Binder design against the ATP-dependent dethiobiotin synthetase BioD

Target, BioD from Aeromonas salmonicida: MVKSFFITGTDTDVGKTLVARTLLLEFVAHGIQCAGYKPISAGCARTPDGLRNLDAVLLQEAANLSLPYDMVNPYAFEPPIAPHIAASEARDAITLKGLSDGLRQIEQAGAELVVVEGAGGWFLPLDRKHLLSDWVKQENIPVIMVVGAKLGCLNHALLTFAAIRNDNLPVAGWVMNRLYGSMSHYQENLDTLRGLLPAPFLGEIPFVNNPLEADLRGRLDISPLL

Starting minibinder, 80 residues: MNKEEVVKELEELAKLIAKFEGLDPDIVLKILDEVVEMIIKRGFSYSGVEKIINKYVGGDKSHLPVNFVVAKKKIEKLLQ

The two are predicted to dock like this:
Amino acid sequence: MVKSFFITGTDTDVGKTLVARTLLLEFVAHGIQCAGYKPISAGCARTPDGLRNLDAVLLQEAANLSLPYDMVNPYAFEPPIAPHIAASEARDAITLKGLSDGLRQIEQAGAELVVVEGAGGWFLPLDRKHLLSDWVKQENIPVIMVVGAKLGCLNHALLTFAAIRNDNLPVAGWVMNRLYGSMSHYQENLDTLRGLLPAPFLGEIPFVNNPLEADLRGRLDISPLL
Amino acid sequence: MNKEEVVKELEELAKLIAKFEGLDPDIVLKILDEVVEMIIKRGFSYSGVEKIINKYVGGDKSHLPVNFVVAKKKIEKLLQ
């Protein structure tokens, strides 16, 4: 049976890719055959190889299962706008079936574990009727919540957690990611969340200047995920 | 692959990247030459690419580093 985890954020730009990449590196170090799946991306770069999203490339590189880019990132859009708007403009609808077919292809390629990275926060529209969270519910994928340490993070984390629980999905773990070099009363905020969130705390990611290439193995406890 | 073929492939890659980024192909080739040297001497790094780009191109070129990250495997294969 293939395990999957869906990486969501309490907001956009809270470090989902850094956490997803770190988890992949940890699982690989534990001898697990892993793949990354970033199914939806907007604001992609035009390259000689086609549209490319840096998050997807980083997950592809961190995984030990070698997959074609299009298998890692099937819905890639150039405009840096909400994905459902980009999809409409491109006449390339994002469908729940398409998302599931992509995950099945990765599983059939030999993945024992798939780290699935979301886009934006928990509620991401796919069209005027469906959210990405509807797909996560359909697939019954356990969620890992990334909390960006910043003003308002307590509210954002509690709202996101409540939304995931209301969708009847387990929060398999959560991560506190330090977005800045300092934050007033950081430890007090962390302690508050540890007391209020009834889910495994996987660890803290320190502030790093070059997050896209940081090797942060050892910072996250993956034992609750095994 | 001989050295002349590798140089030709790098020149074509620089032209393609420059086309997609709206840059002078000669500037992109200089960047690419330094990226190749970085790969040979130290291995690829994203921050290394950004530092090289900043030597030749002013302003925020958020997609340009992505083109070199994507090209990494092709470059490494050419250097085998």
């Amino acid at each position: 049976m293939v395990k999957s985890f869906f990486i969501t954020g309490t907001d956009t730009d809270v470090g989902k890719t850094l956490v997803a990449r770190t988890l992949l590196l940890e699982f690989v170090a534990h001898g697990i055959q892993c793949a990354g799946y970033k199914p939806i991306s907007a604001g992609c770069a035009r390259t000689p190889d086609g549209l490319r999203n840096l998050d997807a490339v980083l997950l592809q590189e961190a995984a030990n299962l070698s997959l074609p880019y299009d298998m890692v990132n099937p819905y890639a859009f150039e405009p840096p706008i909400a994905p459902h708007i980009a999809a409409s403009e491109a006449r390339d609808a994002i469908t729940l079936k398409g998302l599931s077919d992509g995950l099945r292809q990765i599983e059939q390629a030999g993945a024992e574990l798939v780290v699935v990275e979301g886009a934006g926060g928990w509620f991401l529209p796919l069209d005027r009727k469906h959210l990405l969270s509807d797909w996560v519910k359909q697939e019954n994928i356990p969620v890992i919540m990334v909390v960006g340490a910043k003003l308002g993070c307590l509210n954002h984390a509690l709202l996101t957690f409540a939304a995931i629980r209301n969708d009847n999905l387990p929060v398999a773990g959560w991560v506190m990611n330090r977005l800045y070099g300092s934050m007033s009363h950081y430890q007090e905020n962390l302690d508050t969340l540890r007391g209020l969130l009834p889910a495994p705390f996987l660890g803290e990611i320190p502030f790093v200047n070059n997050p896209l290439e940081a090797d942060l193995r050892g910072r996250l406890d993956i034992s609750p995920l095994l | 692959m001989n050295k002349e073929e590798v140089v030709k492939e790098l020149e074509e890659l620089a032209k393609l990247i420059a086309k997609f980024e709206g840059l002078d192909p000669d500037i992109v080739l200089k960047i690419l030459d330094e990226v190749v040297e970085m790969i040979i001497k130290r291995g690829f790094s994203y921050s290394g690419v950004e530092k090289i780009i900043n030597k030749y191109v002013g302003g925020d070129k958020s997609h340009l580093p992505v083109n070199f990250v994507v090209a990494k495997k092709k470059i490494e294969k050419l250097l085998q």

The target site comprises a loop from G43 to D49, nearby R52, the helical residues L54, V57 and E61, and a second loop bearing N210, L212 and E213. Initially, binder helix 1 lies against the first loop, helix 3 reaches the second, and helix 4 spans the first loop and target L54.

All structures and outcomes here are computed, and none is measured. Each candidate makes one or more swaps in the parent sequence, the best binder so far, and is compared with it.

1. Q: Binder F20 rests against target R46, T47 and P48, while K51 in helix 3 has no lasting target contact. What does F20Y+K51E do? A: The modelled interaction gets stronger, and this becomes the parent sequence. Y20 keeps the same neighbors, and E51 also lacks a steady partner. Binder Y46 gains a hydrogen bond to target E61, while binder H63 lets go of target G43 and A45. This candidate cannot separate the two swaps' effects.

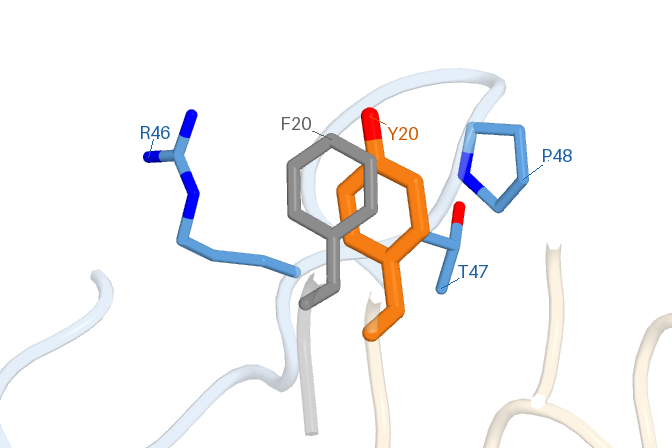
F20Y is shown with the old side chain gray, the new one orange, and target R46, T47 and P48 blue. In every panel, a dashed line is a polar contact in that particular model; the description keeps to bonds found in a majority of the models.

2. Q: Binder Y20 lies along target R46, T47 and P48. What happens with Y20F, leaving E51 in place? A: Computed binding probably goes down, so Y20 stays. Phenylalanine touches the same residues, but binder Y46 loses its hydrogen bond to target E61. This tentatively suggests that the hydroxyl of Y20 helps, though its own contacts do not show how.

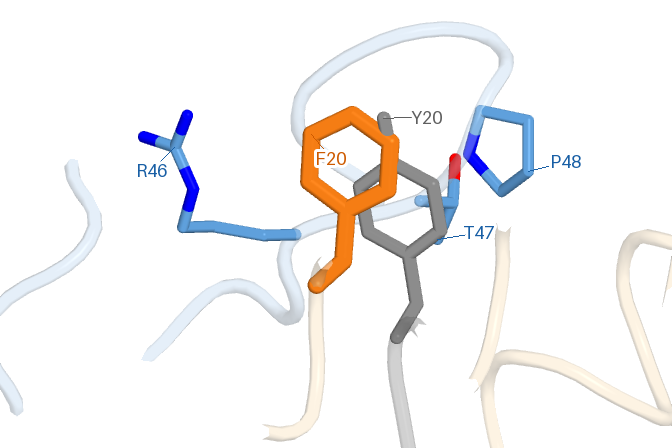
Y20F is shown beside target R46, T47 and P48.

3. Q: Binder N67, in helix 4, hydrogen-bonds to the backbone of target R46 and touches target T47. How does N67I fare? A: It brings a large predicted loss and is dropped. The binder can no longer be placed reliably. Isoleucine's side chain cannot form hydrogen bonds, so the swap probably removes an anchor to the loop.

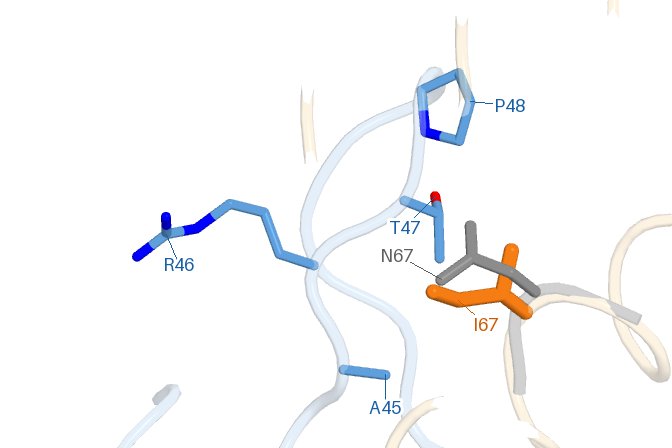
N67I appears with target A45, R46, T47 and P48.

4. Q: Binder L16 touches target P48, and binder S47 hydrogen-bonds to target E213 through both backbone and side chain. What follows from L16M+S47Y? A: The pair is predicted to be roughly neutral and is not kept. M16 still meets P48. Y47 gives up the E213 bonds, but lies against target N210, L212 and E213 and bonds to the L212 backbone, while binder S45 bonds to E213. The new contacts may offset the lost ones.

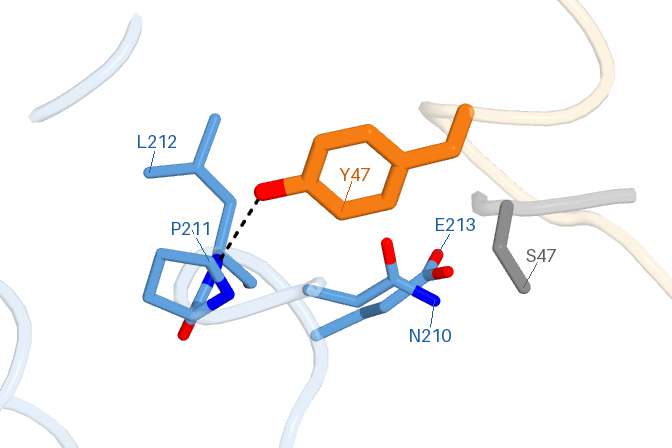
S47Y is drawn with target N210, P211, L212 and E213.

5. Q: In helix 4, binder K72 forms a salt bridge with target E61, and binder K73 grazes target Q60. What is the effect of K72H+K73S? A: It is predicted to impair binding, so both lysines stay. H72 hardly reaches E61, and S73 has no stable partner. Losing the salt bridge to a shorter, mostly uncharged histidine is a plausible cause, although neither swap is isolated.

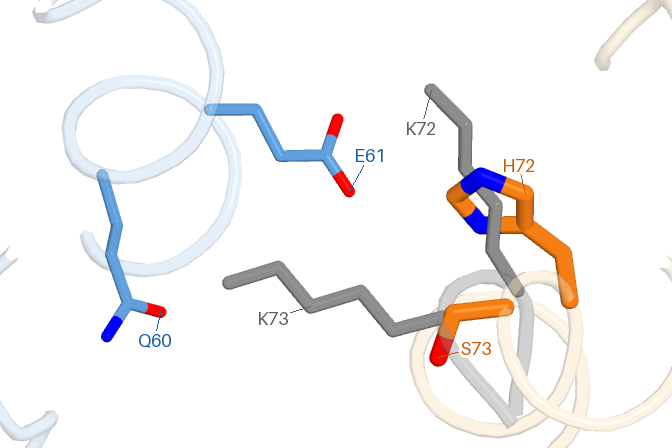
K72H+K73S is shown with target Q60 and E61.

6. Q: Binder L16, in helix 1, sits against target P48. What does L16W do? A: The modelled interaction gets weaker, and leucine stays. W16 spreads across target R46, T47 and P48, while binder Y20 leaves the latter two and forms new hydrogen bonds, including one to R46. The bulky indole seems to displace the tyrosine from its place on the loop.

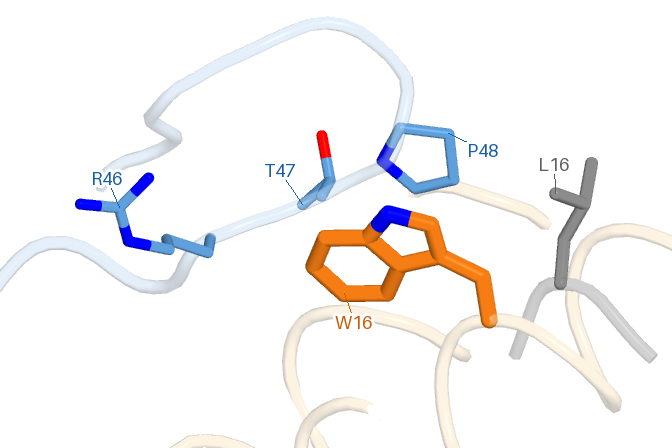
L16W appears beside target R46, T47 and P48.

7. Q: Binder V69, in helix 4, makes a nonpolar contact with target L54. How does V69L compare? A: Computed binding goes down, and the swap is discarded. L69 meets target V57 instead, and binder Y46 loses its hydrogen bond to target E61. The longer side chain may fit less well against this target helix.

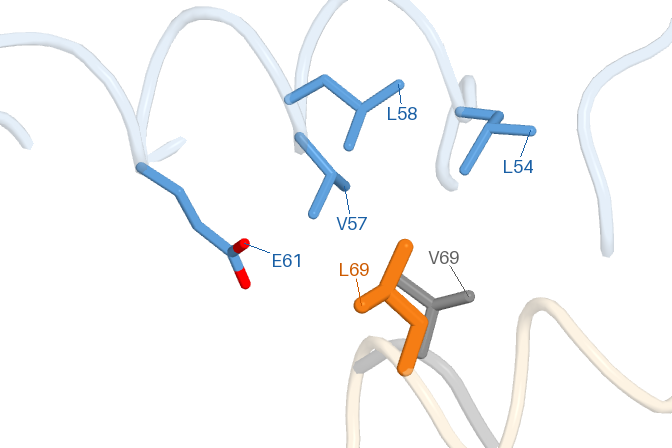
V69L is drawn with target L54, V57, L58 and E61.

8. Q: Binder L64 touches target L212, and binder V70 touches target T47 and R52. What comes of L64I+V70G? A: The predicted loss is large, and the parent sequence stands. No dependable bound arrangement emerges. Glycine removes a packing side chain and may loosen helix 4, but the altered branching at position 64 could also contribute.

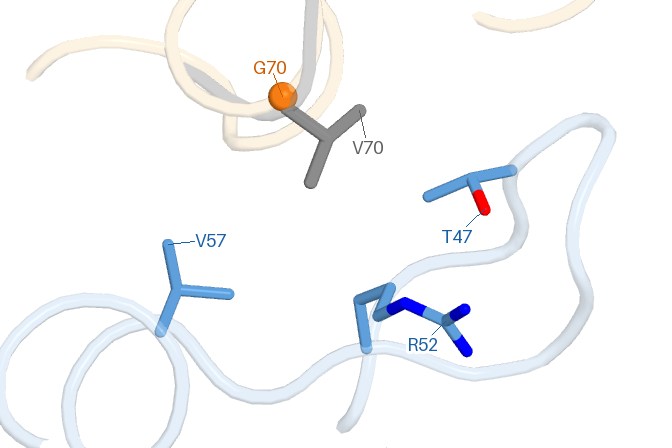
V70G is shown with target T47, R52 and V57.

9. Q: The ring of binder Y20 covers target R46, T47 and P48. What happens with Y20R? A: The modelled interaction gets much weaker, so tyrosine stays. The binder's position becomes too uncertain to assign contacts. Arginine probably suffers from lacking the ring and from bringing positive charge near target R46.

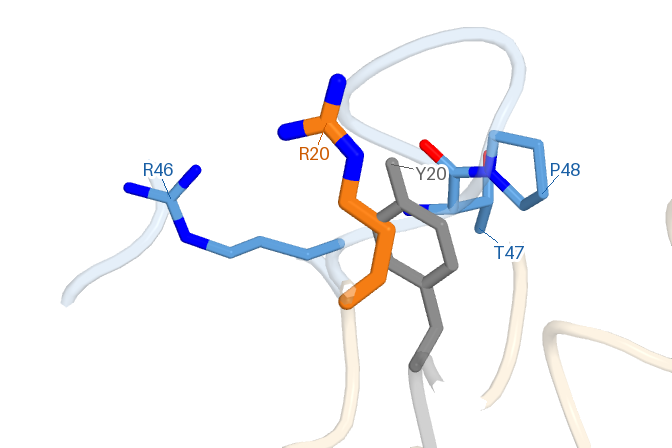
Y20R appears with target R46, T47 and P48.

10. Q: Binder L13, in helix 1, has no consistent target contact. What does L13D do? A: It gives a large predicted gain and joins the parent sequence. D13 and binder I17 now touch target P48, though binder Y20 no longer does. Binder H63 regains target A45 and its hydrogen bond to the target G43 backbone, while binder Y46 loses its bond to target E61. The smaller, charged side chain may let the binder settle differently on the loop, but no salt bridge from D13 accounts for the gain.

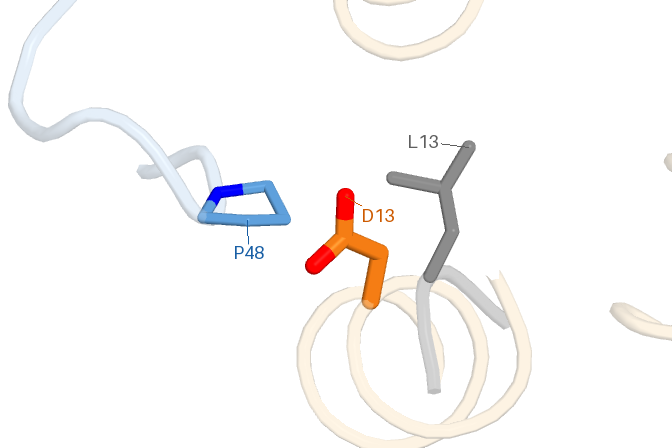
L13D is shown near target P48, with the old binder laid onto the new pose.

11. Q: Binder Y20 now contacts target R46 and T47. How does Y20W fare? A: It is predicted to be deleterious and is set aside. W20 also reaches target P48, while binder L16 loses its contact there. As with L16W, a tryptophan may crowd its neighbor on the helix.

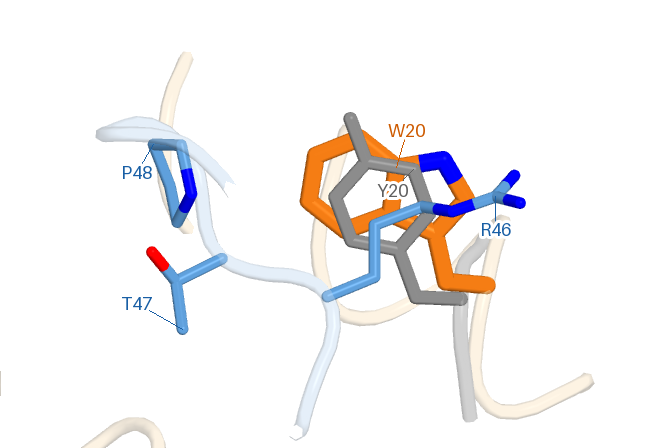
Y20W is drawn beside target R46, T47 and P48.

12. Q: With binder Y20 against target R46 and T47, what follows from Y20N? A: The result is a predicted loss, and Y20 remains. N20 touches R46 and hydrogen-bonds to its backbone, while binder N67 loses its own bond to that backbone. The binder appears to trade one bond for another while giving up the ring's packing.

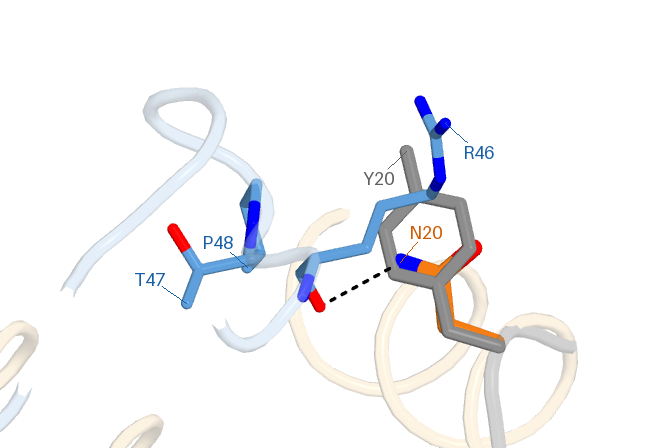
Y20N is shown with target R46, T47 and P48.

13. Q: Binder L16 leans on target P48. What is the effect of L16E? A: Computed binding is about unchanged, and the parent sequence keeps leucine. E16 still touches P48, and nothing else shifts. Glutamate's methylene groups may supply all the packing needed here.

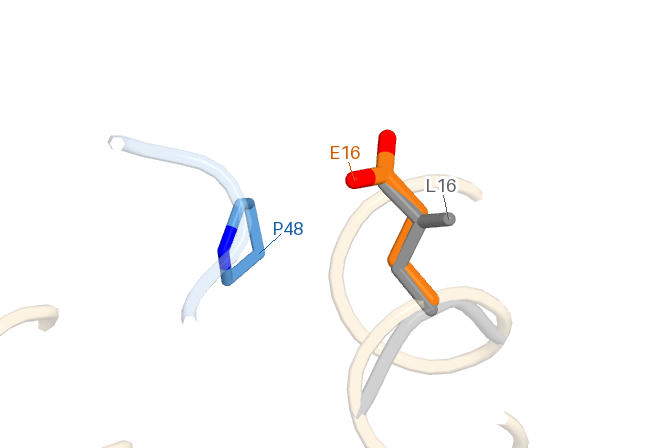
L16E appears next to target P48.

14. Q: Binder N67 bonds to the target R46 backbone and rests on target T47. What does N67D do? A: It is predicted to impair binding severely and is rejected. D67 only brushes those residues, the hydrogen bond disappears, and binder D13 sits near the like-charged target D49. Aspartate resembles asparagine in shape but, like isoleucine, has no side-chain donor, which points to the amide NH2 as the needed feature.

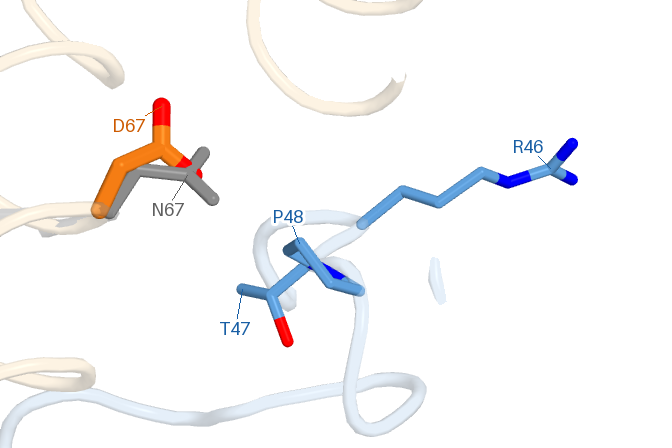
N67D is drawn with target R46, T47 and P48.

15. Q: Binder S47 hydrogen-bonds to target E213, and binder K72 now only skims target E61. How does S47L+K72H compare? A: The modelled interaction gets weaker, and neither swap is kept. L47 touches target N210 and retains the backbone bond to E213 but loses the side-chain one, while H72 stays marginal at E61. The missing hydroxyl may matter, but K72H, also present in candidate 5, could be responsible.

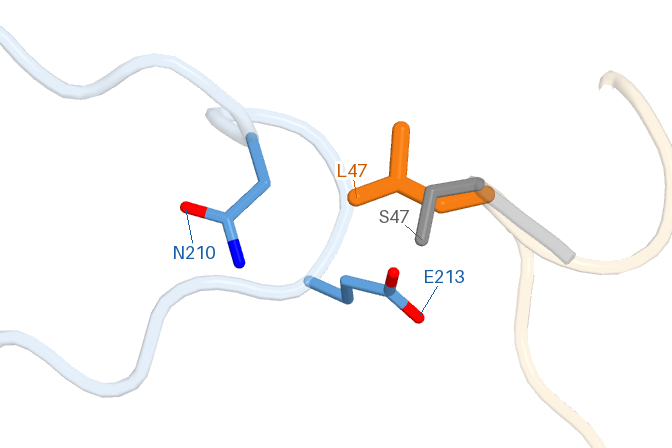
S47L is shown beside target N210 and E213.

16. Q: Binder Y20 and N67 both engage target R46 and T47. What comes of Y20E+N67I? A: Computed binding goes down sharply, leaving the parent sequence unchanged. E20 touches only R46, and I67 makes faint contact with the loop, without the hydrogen bond. Given candidate 3, N67I could explain the result alone, so the share due to Y20E is unknown.

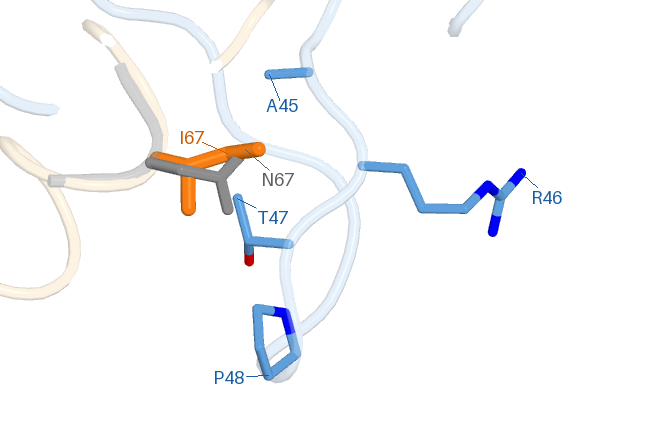
N67I is drawn with target A45, R46, T47 and P48.

17. Q: Binder E76, in helix 4, makes no sustained contact with the target. What does E76L do? A: It is predicted to improve binding slightly and is carried forward. L76 has no steady target partner either, so the contacts do not explain the difference.

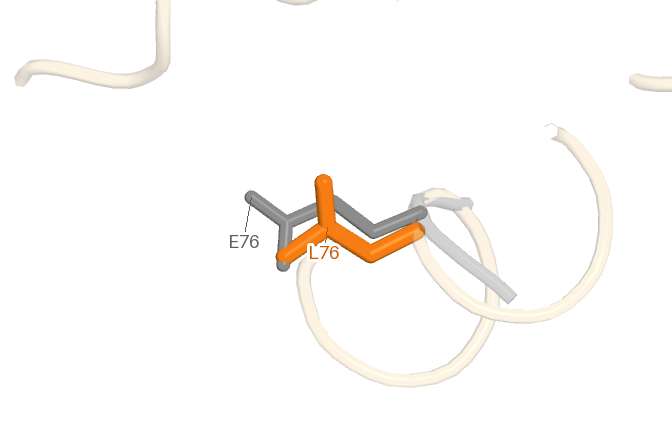
E76L is shown with no target residue close enough to draw.

The best design carries L13D+F20Y+K51E+E76L. It is predicted to bind far better than the start, and its interface is modelled with confidence.

Final sequence: MNKEEVVKELEEDAKLIAKYEGLDPDIVLKILDEVVEMIIKRGFSYSGVEEIINKYVGGDKSHLPVNFVVAKKKILKLLQ

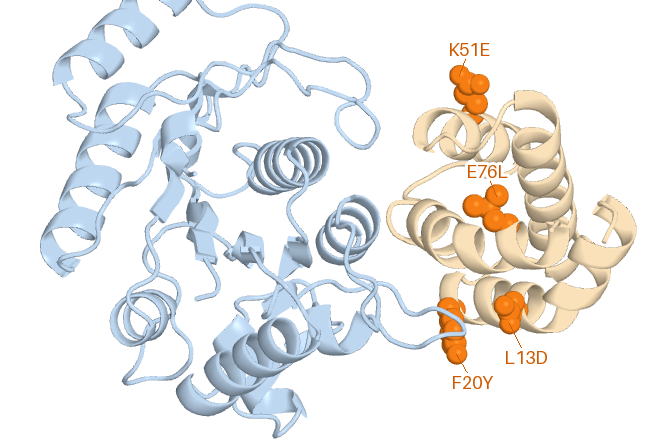
The whole final complex shows the target in pale blue, the binder in pale orange, and the side chains that differ from the start as orange spheres.

The predictions favor a binder that holds the target's G43 to D49 loop with helices 1 and 4. Binder position 67 calls for asparagine to bond to the target R46 backbone. Position 20 does best with tyrosine against target R46 and T47, with phenylalanine probably behind it. Around target P48, aspartate is strongly favored over leucine at binder position 13, alongside binder I17 and a medium-sized side chain at 16, where even glutamate is tolerated.

In helix 4, the favored design sets binder H63 and V66 against target A45, compact V69 against target L54, and V70 against target T47 and R52. Binder K72 and K74 form salt bridges with target E61 and D49, respectively. In helix 3, binder Y46 spans target L54 and L212, and binder S47 hydrogen-bonds to target E213.

On the binder, the predictions argue against isoleucine or aspartate at 67, tryptophan at 16 or 20, arginine or asparagine at 20, and leucine at 69. They also disfavor L64I+V70G, K72H+K73S and S47L+K72H, though only as pairs.